# Tuning a helical minibinder against a DUF4920 protein, side chain by side chain

The starting design was a 93-residue helical minibinder aimed at a DUF4920 domain-containing protein from Bacteriovoracales. All structures and effects on binding described here were computed, not measured, and may be mistaken.

Target sequence: MKNEVTKKPFYGKEIKKTKAIALDKIIKNHSAYNNKDVVMEANVEKVCAKKGCWMTLQGSDKTFRVKFHDYSYFVPMSLIGKKVWVEGKVIRKTLSIKDTKHYLEDAGASKKEIAAVTKPSFEYRIVAKGVKVVN

Starting binder sequence: NEPDLSPAEFERRARRIKRRAGRRSPSELAQDLLDLIMDQGLGRLLERIERAGPNGDAEMARFFRRVVRDLPSGHQRVALALFERVFRRLMAQ

Backbone model:
């Protein structure tokens, strides 16, 4: 999709909604938002330097990964630090103890760190249909 | 920038994903493998494509076939179609 020069940049499908939910409210209430379509507002923390194929959003005490639906669009590095709206489906994945250990093993964690895993963990992300710069 | 997984670590993660073929639809599994490529293998793949010069498309196809190796044929076809569609778009930018 091409953007007009005079409009604020957007990527993917244009967001038609006029309200957004602060990222930290979604994080606090993740069970209520799991598998729900939302428009969330946050500052962009990181963008994939290689091809802009993912980004992260700055939460108060954790980051939140954005995946683009079917990788049908990409975002530029210039989004870093900007305030955005992201529309998409919020996903919370429960990682079993076994899967959590495998993730740590793949990431190069020590045997001591892997053995310390005694509880399942959660991975949070949004599968985004669109992103709009709002500041 | 996060570094990619080593080739051995990437292969182990890919195999773990592929073992879920009986529990995941072809589309869901294809997406899981694409996410692995994009999150943990993209830099190394792009370097291979660049080094291969005029053979870059062949190198990319070889990598994708290795990723889907041992999946049922229906799963393989769905994943390869998704990878090709995404990478055609990615390589054009």
């Amino acid at each position: 999709m091409k953007n007009e020069v005079t409009k604020k940049p957007f990527y993917g499908k244009e967001i038609k909604k006029t309200k957004a939910i602060a990222l930290d409210k979604i994080i606090k209430n993740h069970s209520a938002y799991n598998n729900k379509d939302v428009v969330m507002e946050a500052n962009v923390e990181k963008v994939c330097a290689k091809k802009g194929c993912w980004m992260t959003l700055q939460g108060s005490d954790k980051t939140f990964r954005v995946k683009f639906h079917d990788y049908s669009y990409f975002v530029p590095m210039s989004l870093i630090g900007k305030k955005v709206w992201v529309e998409g489906k919020v996903i919370r994945k429960t990682l079993s103890i076994k899967d959590t250990k495998h993730y740590l093993e793949d990431a190069g964690a020590s045997k001591k760190e892997i053995a310390a895993v005694t509880k399942p963990s959660f991975e949070y992300r949004i599968v985004a249909k669109g992103v709009k710069v709002v500041n | 920038n996060e570094p990619d997984l080593s080739p051995a670590e990437f292969e182990r993660r890919a195999r773990r994903i592929k073992r879920r073929a009986g529990r995941r639809s072809p589309s869901e599994l294809a997406q899981d493998l694409l996410d692995l490529i994009m999150d943990q293998g993209l830099g190394r793949l792009l370097e291979r494509i660049e080094r291969a010069g005029p053979n870059g498309d062949a190198e990319m196809a070889r990598f994708f076939r290795r990723v889907v190796r041992d999946l049922p044929s229906g799963h393989q076809r769905v994943a390869l179609a998704l990878f090709e569609r995404v990478f055609r778009r990615l390589m054009a930018q």

The binder lay across a stretch of target loops. Its Leu34, Met38 and Val86 gathered around the target's Tyr71, while Leu90 and the terminal Gln93 met the target's Lys51 and Phe74. Binder Asp35 and Asp39 formed salt bridges with target Arg125 and Lys67, respectively. To one side, the binder's first helix reached a target helix carrying His102 and Asp106.

Each variant was made from the best design so far and compared with it.

## 1. L90Y

Leu90, in the binder's fifth helix, packed against the target's Lys51 and Phe74. With tyrosine there, the variant ranked worse, and no reliable bound arrangement emerged. The larger, polar-tipped ring probably fitted this spot less well than leucine.

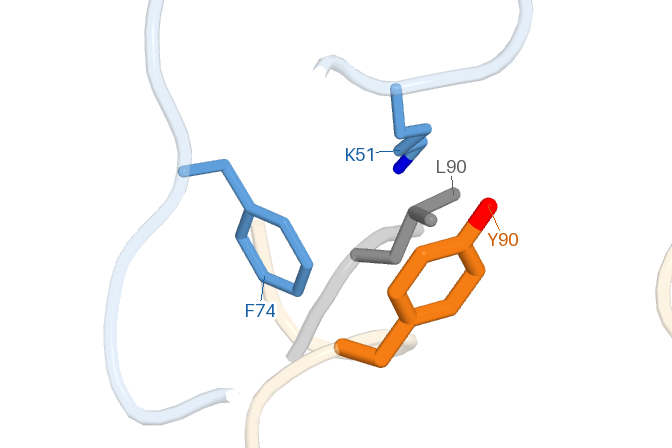
L90Y is shown with the old side chain in gray, the new one in orange, and target residues Lys51 and Phe74 in blue. Only one of the repeated predictions is pictured each time, with dashes for its possible hydrogen bonds; only those that persist from model to model count as bonds in the text.

## 2. R16S + L34M

Binder Arg16 packed against and hydrogen-bonded to target His102 and formed a salt bridge with Asp106, while Leu34 in helix 2 touched target Tyr71. Predicted binding was essentially unchanged, and neither mutation was kept. Ser16 had no lasting target contact, but Met34 still lay against Tyr71. Unless the two effects cancelled, Arg16 mattered less than its contacts suggested.

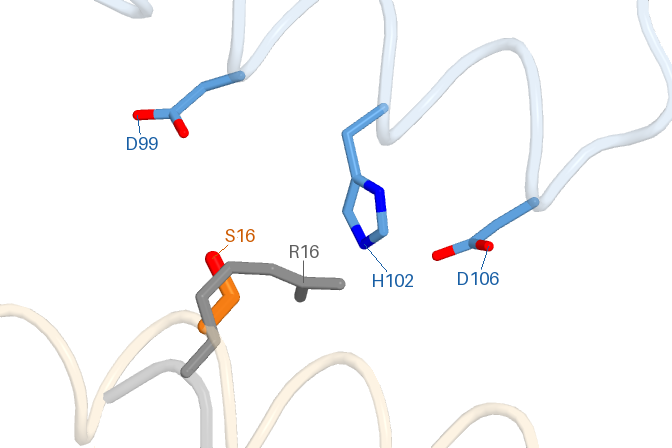
R16S is shown near target Asp99, His102 and Asp106.

## 3. Q31M

Gln31, in binder helix 2, only grazed target Tyr71. The methionine variant was a better predicted binder and became the best design so far. Met31 packed against Tyr71, and its flexible, nonpolar side chain likely covered the ring better than a polar amide could.

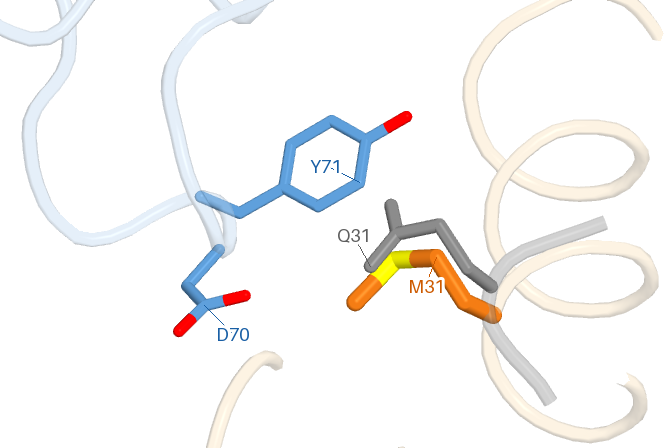
Q31M is shown beside target Asp70 and Tyr71.

## 4. E2R + L90Q

Glu2, near the binder's N terminus, now only brushed target Arg65, and Leu90 rested on target Lys51 and Phe74. The modelled interface deteriorated sharply, leaving no dependable pose. Charge repulsion at position 2, lost hydrophobic packing at position 90, or both could have been responsible.

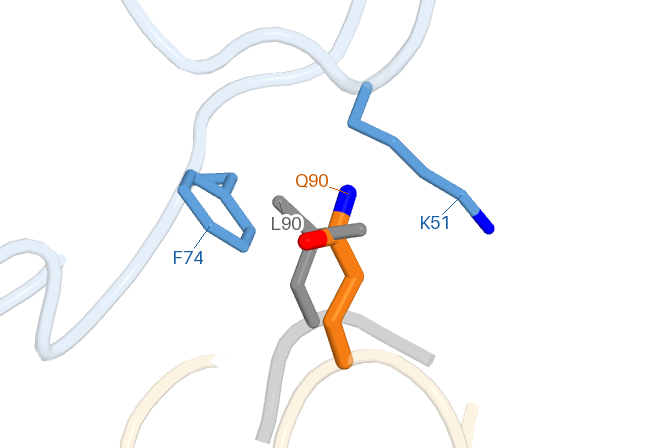
L90Q is shown with target Lys51 and Phe74.

## 5. L34F

Binder Leu34 was part of the cluster around target Tyr71. Substituting phenylalanine was predicted to impair binding. Phe34 still touched Tyr71, so the contacts did not explain the loss, though a rigid ring may have been awkward in a space that accepted leucine or methionine.

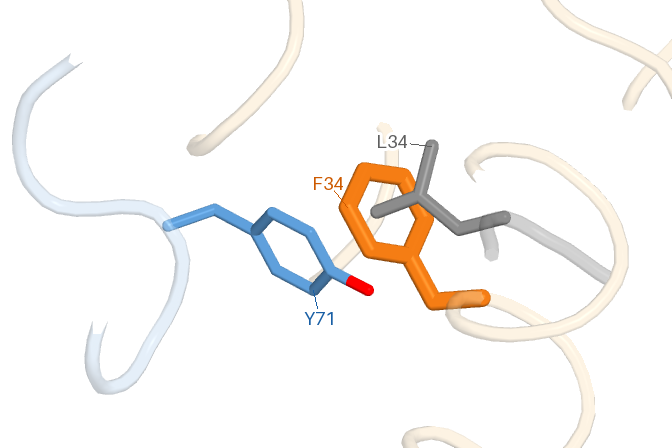
L34F is shown against target Tyr71.

## 6. L82Q + Q93W

Leu82, in binder helix 5, had no lasting target contact. Gln93 hydrogen-bonded to the backbone of target Lys51 and touched Phe74. The modelled interface improved, and both mutations were carried forward.

Trp93 packed against target Lys51, Phe74, Val75 and Pro76, kept the bond to the Lys51 backbone, and added a hydrogen bond through its own backbone to that residue. Gln82 stayed clear of the target. The broad indole ring offered a plausible explanation, although the two mutations were not tested separately.

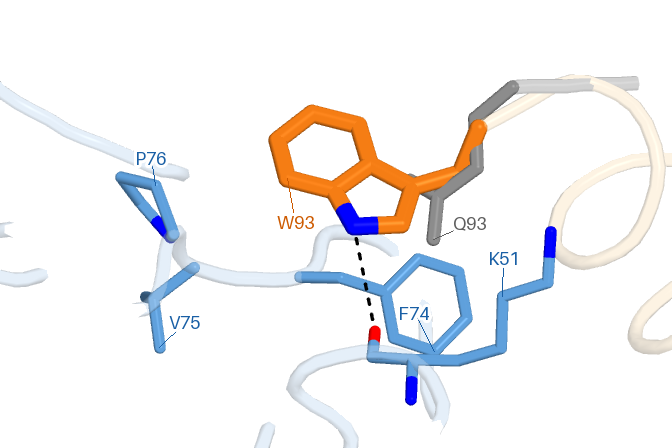
Q93W is shown among target Lys51, Phe74, Val75 and Pro76.

## 7. G43D

Gly43, in binder helix 3, lay at the fringe of target Lys50. The aspartate variant was a poorer predicted binder. Asp43 formed no lasting contact despite the nearby positive charge, while binder Leu42 lost its packing on Lys50 and Trp93 lost its backbone's hydrogen bond to Lys51. Adding a side chain may have shifted the binder against this loop.

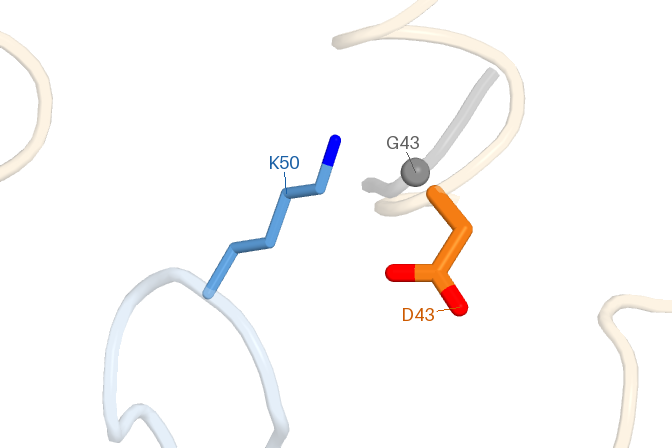
G43D is shown near target Lys50.

## 8. N1M + M91R

Binder Asn1 skimmed target Ala49, and Met91 in helix 5 skimmed target Lys51. The variant ranked about the same and was not retained. Met1 packed against Ala49, while Arg91 remained marginal. An extra contact from a probably mobile chain end seemed to count for little.

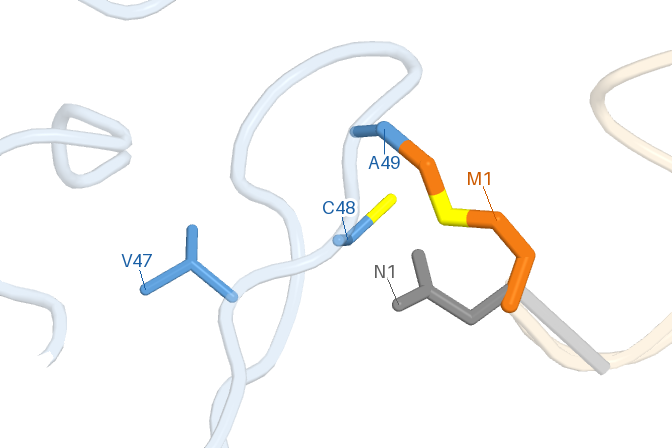
N1M is shown with target Val47, Cys48 and Ala49.

## 9. D4E + L46Y

Asp4, in the binder's opening loop, had slight contact with target Lys50, and Leu46 in helix 3 now only grazed target Lys50 and Lys51. The pair was predicted to impair binding. Glu4 lost touch with the target, whereas Tyr46 packed against both lysines. These contacts gave no clear reason for the decline.

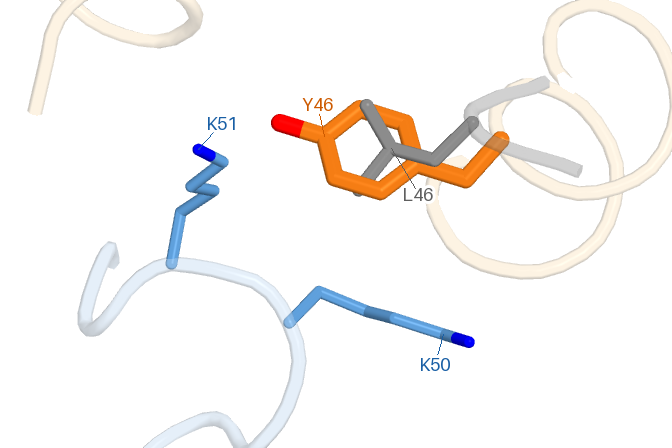
L46Y is shown beside target Lys50 and Lys51.

## 10. R13I + L90R

Arg13, in binder helix 1, formed a salt bridge with target Asp106, and Leu90 sat against target Lys51 and Phe74. This variant ranked far worse.

Ile13 merely brushed target Tyr103. Arg90 kept leucine's packing partners and hydrogen-bonded to Lys51 through its backbone, but brought positive charge next to that lysine. Elsewhere, the binder gained some contacts and lost others, including the bond from Trp93's backbone. Either the missing salt bridge or the added charge could have been costly.

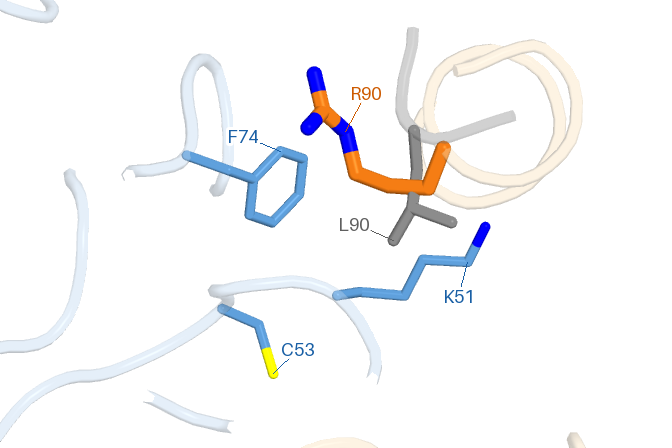
L90R is shown with target Lys51, Cys53 and Phe74.

## 11. N1S + R89F

Binder Asn1 had only fleeting contact with target Ala49. Arg89, in helix 5, hydrogen-bonded to the backbone of target Tyr71 and packed against Ser72 and Phe74. The modelled interface deteriorated.

Ser1 made no lasting contact. Phe89 packed against target Ser72, Tyr73 and Phe74 but could not supply arginine's hydrogen bond, and binder Trp93 lost touch with target Pro76. Those losses may have outweighed the contacts gained here and nearby.

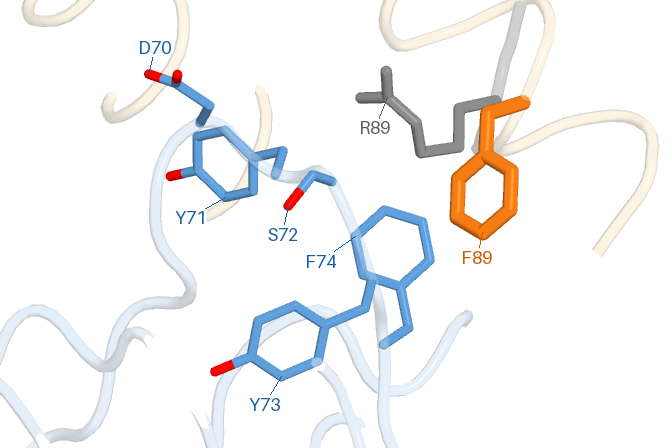
R89F is shown along target Asp70, Tyr71, Ser72, Tyr73 and Phe74.

## 12. L90V + W93Q

Binder Leu90 and Trp93 shared target Lys51 and Phe74, with the tryptophan also reaching Val75 and Pro76. The double mutant was a poorer predicted binder. Val90 kept both partners, but Gln93 touched only Phe74 and made no hydrogen bonds to Lys51. Two smaller side chains probably left this patch less well covered.

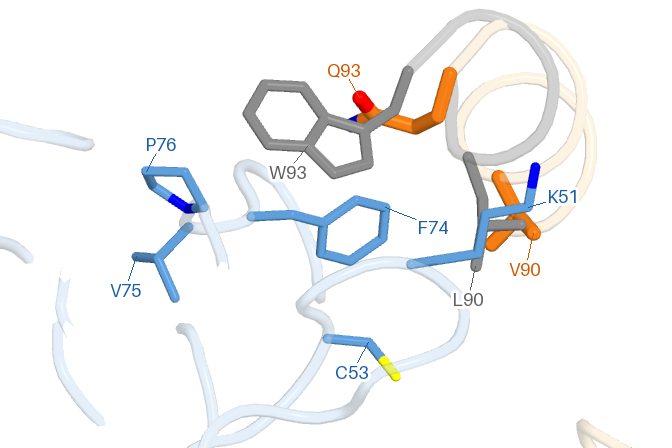
W93Q and L90V are shown with target Lys51, Cys53, Phe74, Val75 and Pro76.

## 13. L34P

Leu34 faced target Tyr71 from within binder helix 2. Proline was predicted to impair binding severely, and the model found no convincing placement. Proline lacks the backbone NH needed for helical hydrogen bonding, so it likely distorted a helix that carried several interface residues.

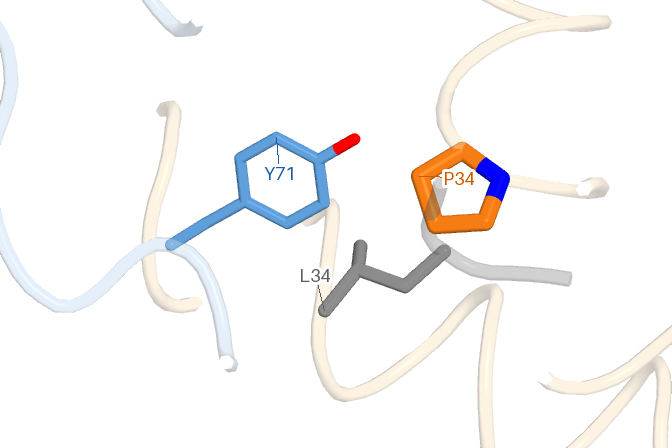
L34P is shown near target Tyr71.

## 14. D39K + W93E

Asp39, in binder helix 2, now formed salt bridges with target Arg65 and Lys67, while Trp93 covered target Lys51 and the stretch from Phe74 to Pro76. The variant was a much poorer predicted binder, with no trustworthy pose. Lysine would face two like charges and glutamate would sit on a largely nonpolar patch, so either could have caused the drop.

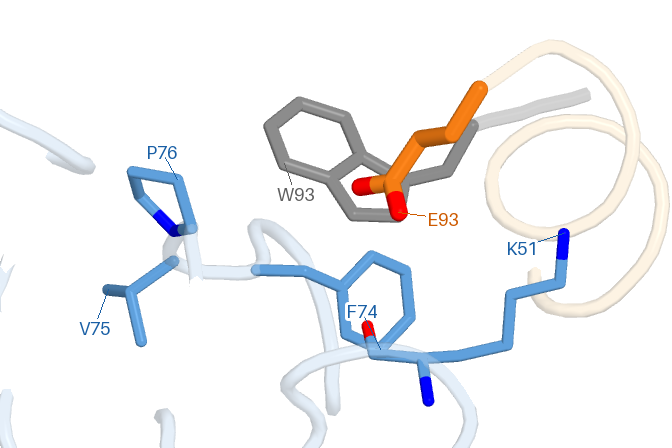
W93E is shown with target Lys51, Phe74, Val75 and Pro76.

## 15. E9A + F83M

Glu9, in binder helix 1, now made only glancing contact with target Asp106, and Phe83 in helix 5 had no lasting target contact. This variant ranked better and became the best design so far.

Ala9 packed against Asp106, binder Arg16 regained its packing on target His102, and Met83 stayed off the target. Removing a negative charge near Asp106 may have let the helices settle together, though an effect of Met83 within the binder could not be excluded.

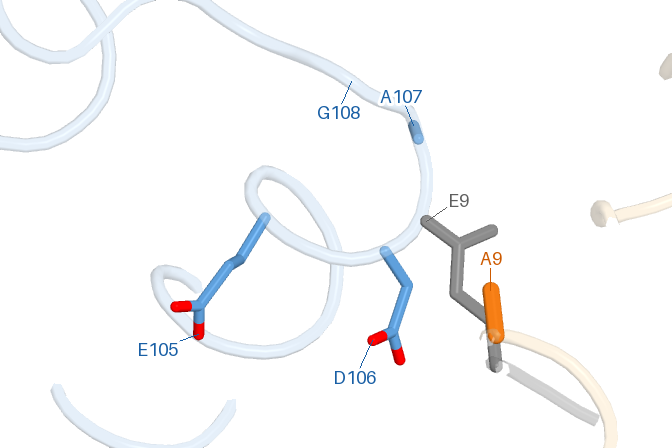
E9A is shown beside target Glu105, Asp106, Ala107 and Gly108.

## 16. R13V

Binder Arg13 packed against target Tyr103 and Asp106 and formed a salt bridge with the latter. With valine in its place, the modelled interface deteriorated greatly.

Val13 had no lasting target contact. Binder Leu5 and Arg16 also lost their hold on Asp106, with Arg16 pairing with target Asp99 instead, and binder Asp39 lost its bridge to target Arg65. This single mutation suggested that Arg13 anchored the first helix, consistent with the earlier variant containing R13I.

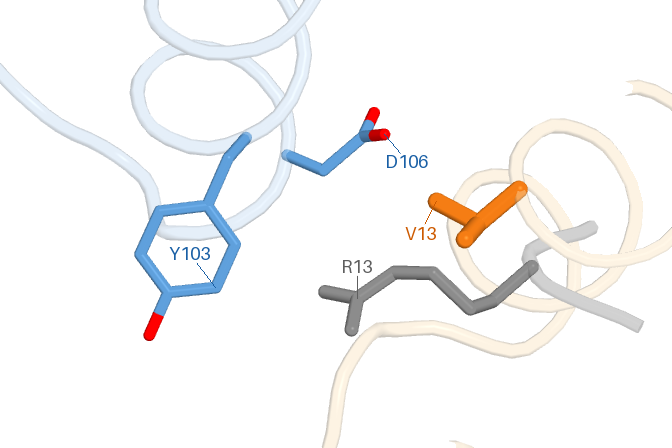
R13V is shown with target Tyr103 and Asp106.

## 17. E2A + W93Y

Binder Glu2 lightly touched target Lys50, Trp54 and Arg65, while Trp93 spanned target Lys51, Phe74, Val75 and Pro76. The variant ranked worse. Ala2 had no lasting contact. Tyr93 kept Lys51 and Phe74 and hydrogen-bonded to the Val75 backbone, but no longer packed against Val75 or Pro76. The smaller ring may have covered too little, though losing Glu2 could also have mattered.

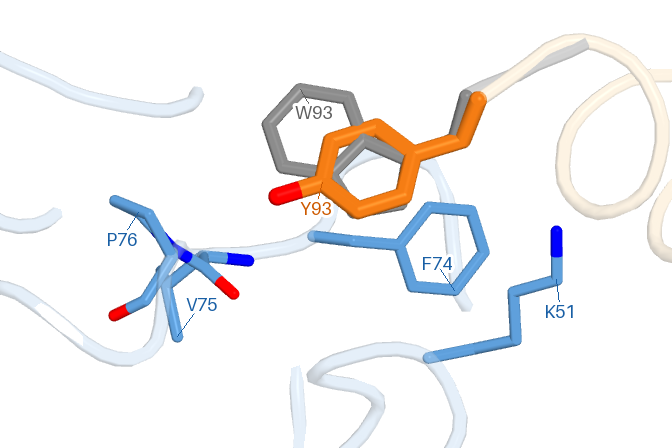
W93Y is shown among target Lys51, Phe74, Val75 and Pro76.

## 18. L34A + W93L

Binder Leu34 lay against target Tyr71, and Trp93 against target Lys51 and Phe74 through Pro76. Together, the mutations were predicted to impair binding greatly. Ala34 scarcely reached Tyr71, and Leu93 retained only Phe74. New polar contacts with target Asp70 apparently could not offset thinner packing at both sites.

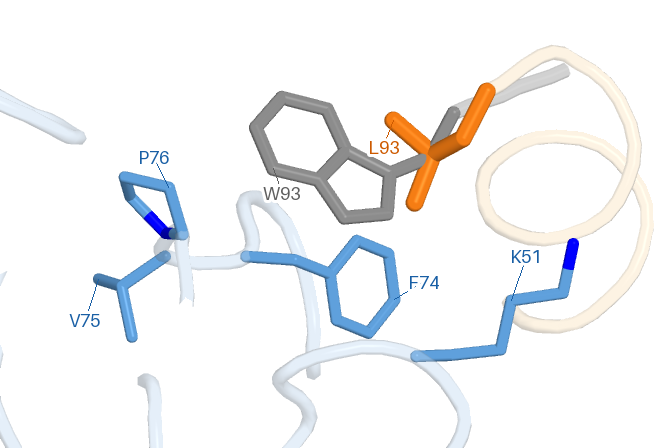
W93L is shown with target Lys51, Phe74, Val75 and Pro76.

## The resulting design

The best design overall came from variant 15 and carried E9A + Q31M + L82Q + F83M + Q93W. It was a far better predicted binder than the starting design, with a confidently modelled interface.

Final binder sequence: NEPDLSPAAFERRARRIKRRAGRRSPSELAMDLLDLIMDQGLGRLLERIERAGPNGDAEMARFFRRVVRDLPSGHQRVALAQMERVFRRLMAW

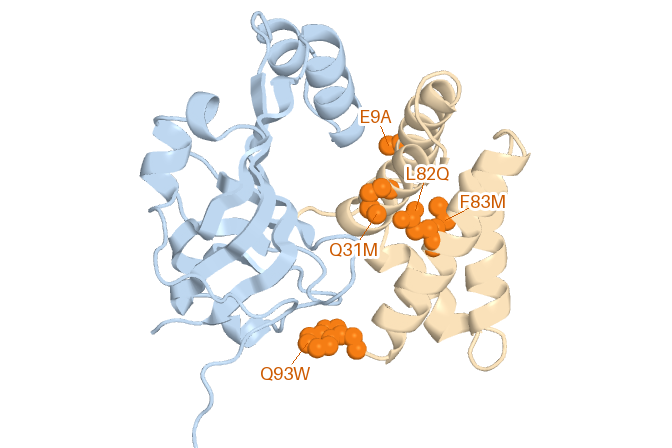
The whole final complex is shown with the target in pale blue, the binder in pale orange, and side chains that differ from the start as orange spheres.

## What this target wants from a binder

The predictions favored nonpolar side chains around target Tyr71, supplied by binder Met31, Leu34, Met38 and Val86. Position 34 suited leucine and appeared to tolerate methionine. At the target's Lys51 and Phe74 patch, they favored leucine at binder position 90 and tryptophan at 93, although every replacement of that tryptophan came with a second mutation.

Among polar residues, the clearest preference was for binder Arg13 opposite target Asp106, with a small neutral residue nearby at position 9. Paired mutations gave weaker support to binder Asp39 facing target Arg65 and Lys67, and to binder Arg89 bonding to the Tyr71 backbone.

The predictions argued against proline or phenylalanine at binder position 34, tyrosine at 90, aspartate at 43, and short hydrophobic residues at 13. Like charges facing each other across the interface also appeared best avoided, and extra contacts at its edges did not by themselves improve predicted binding.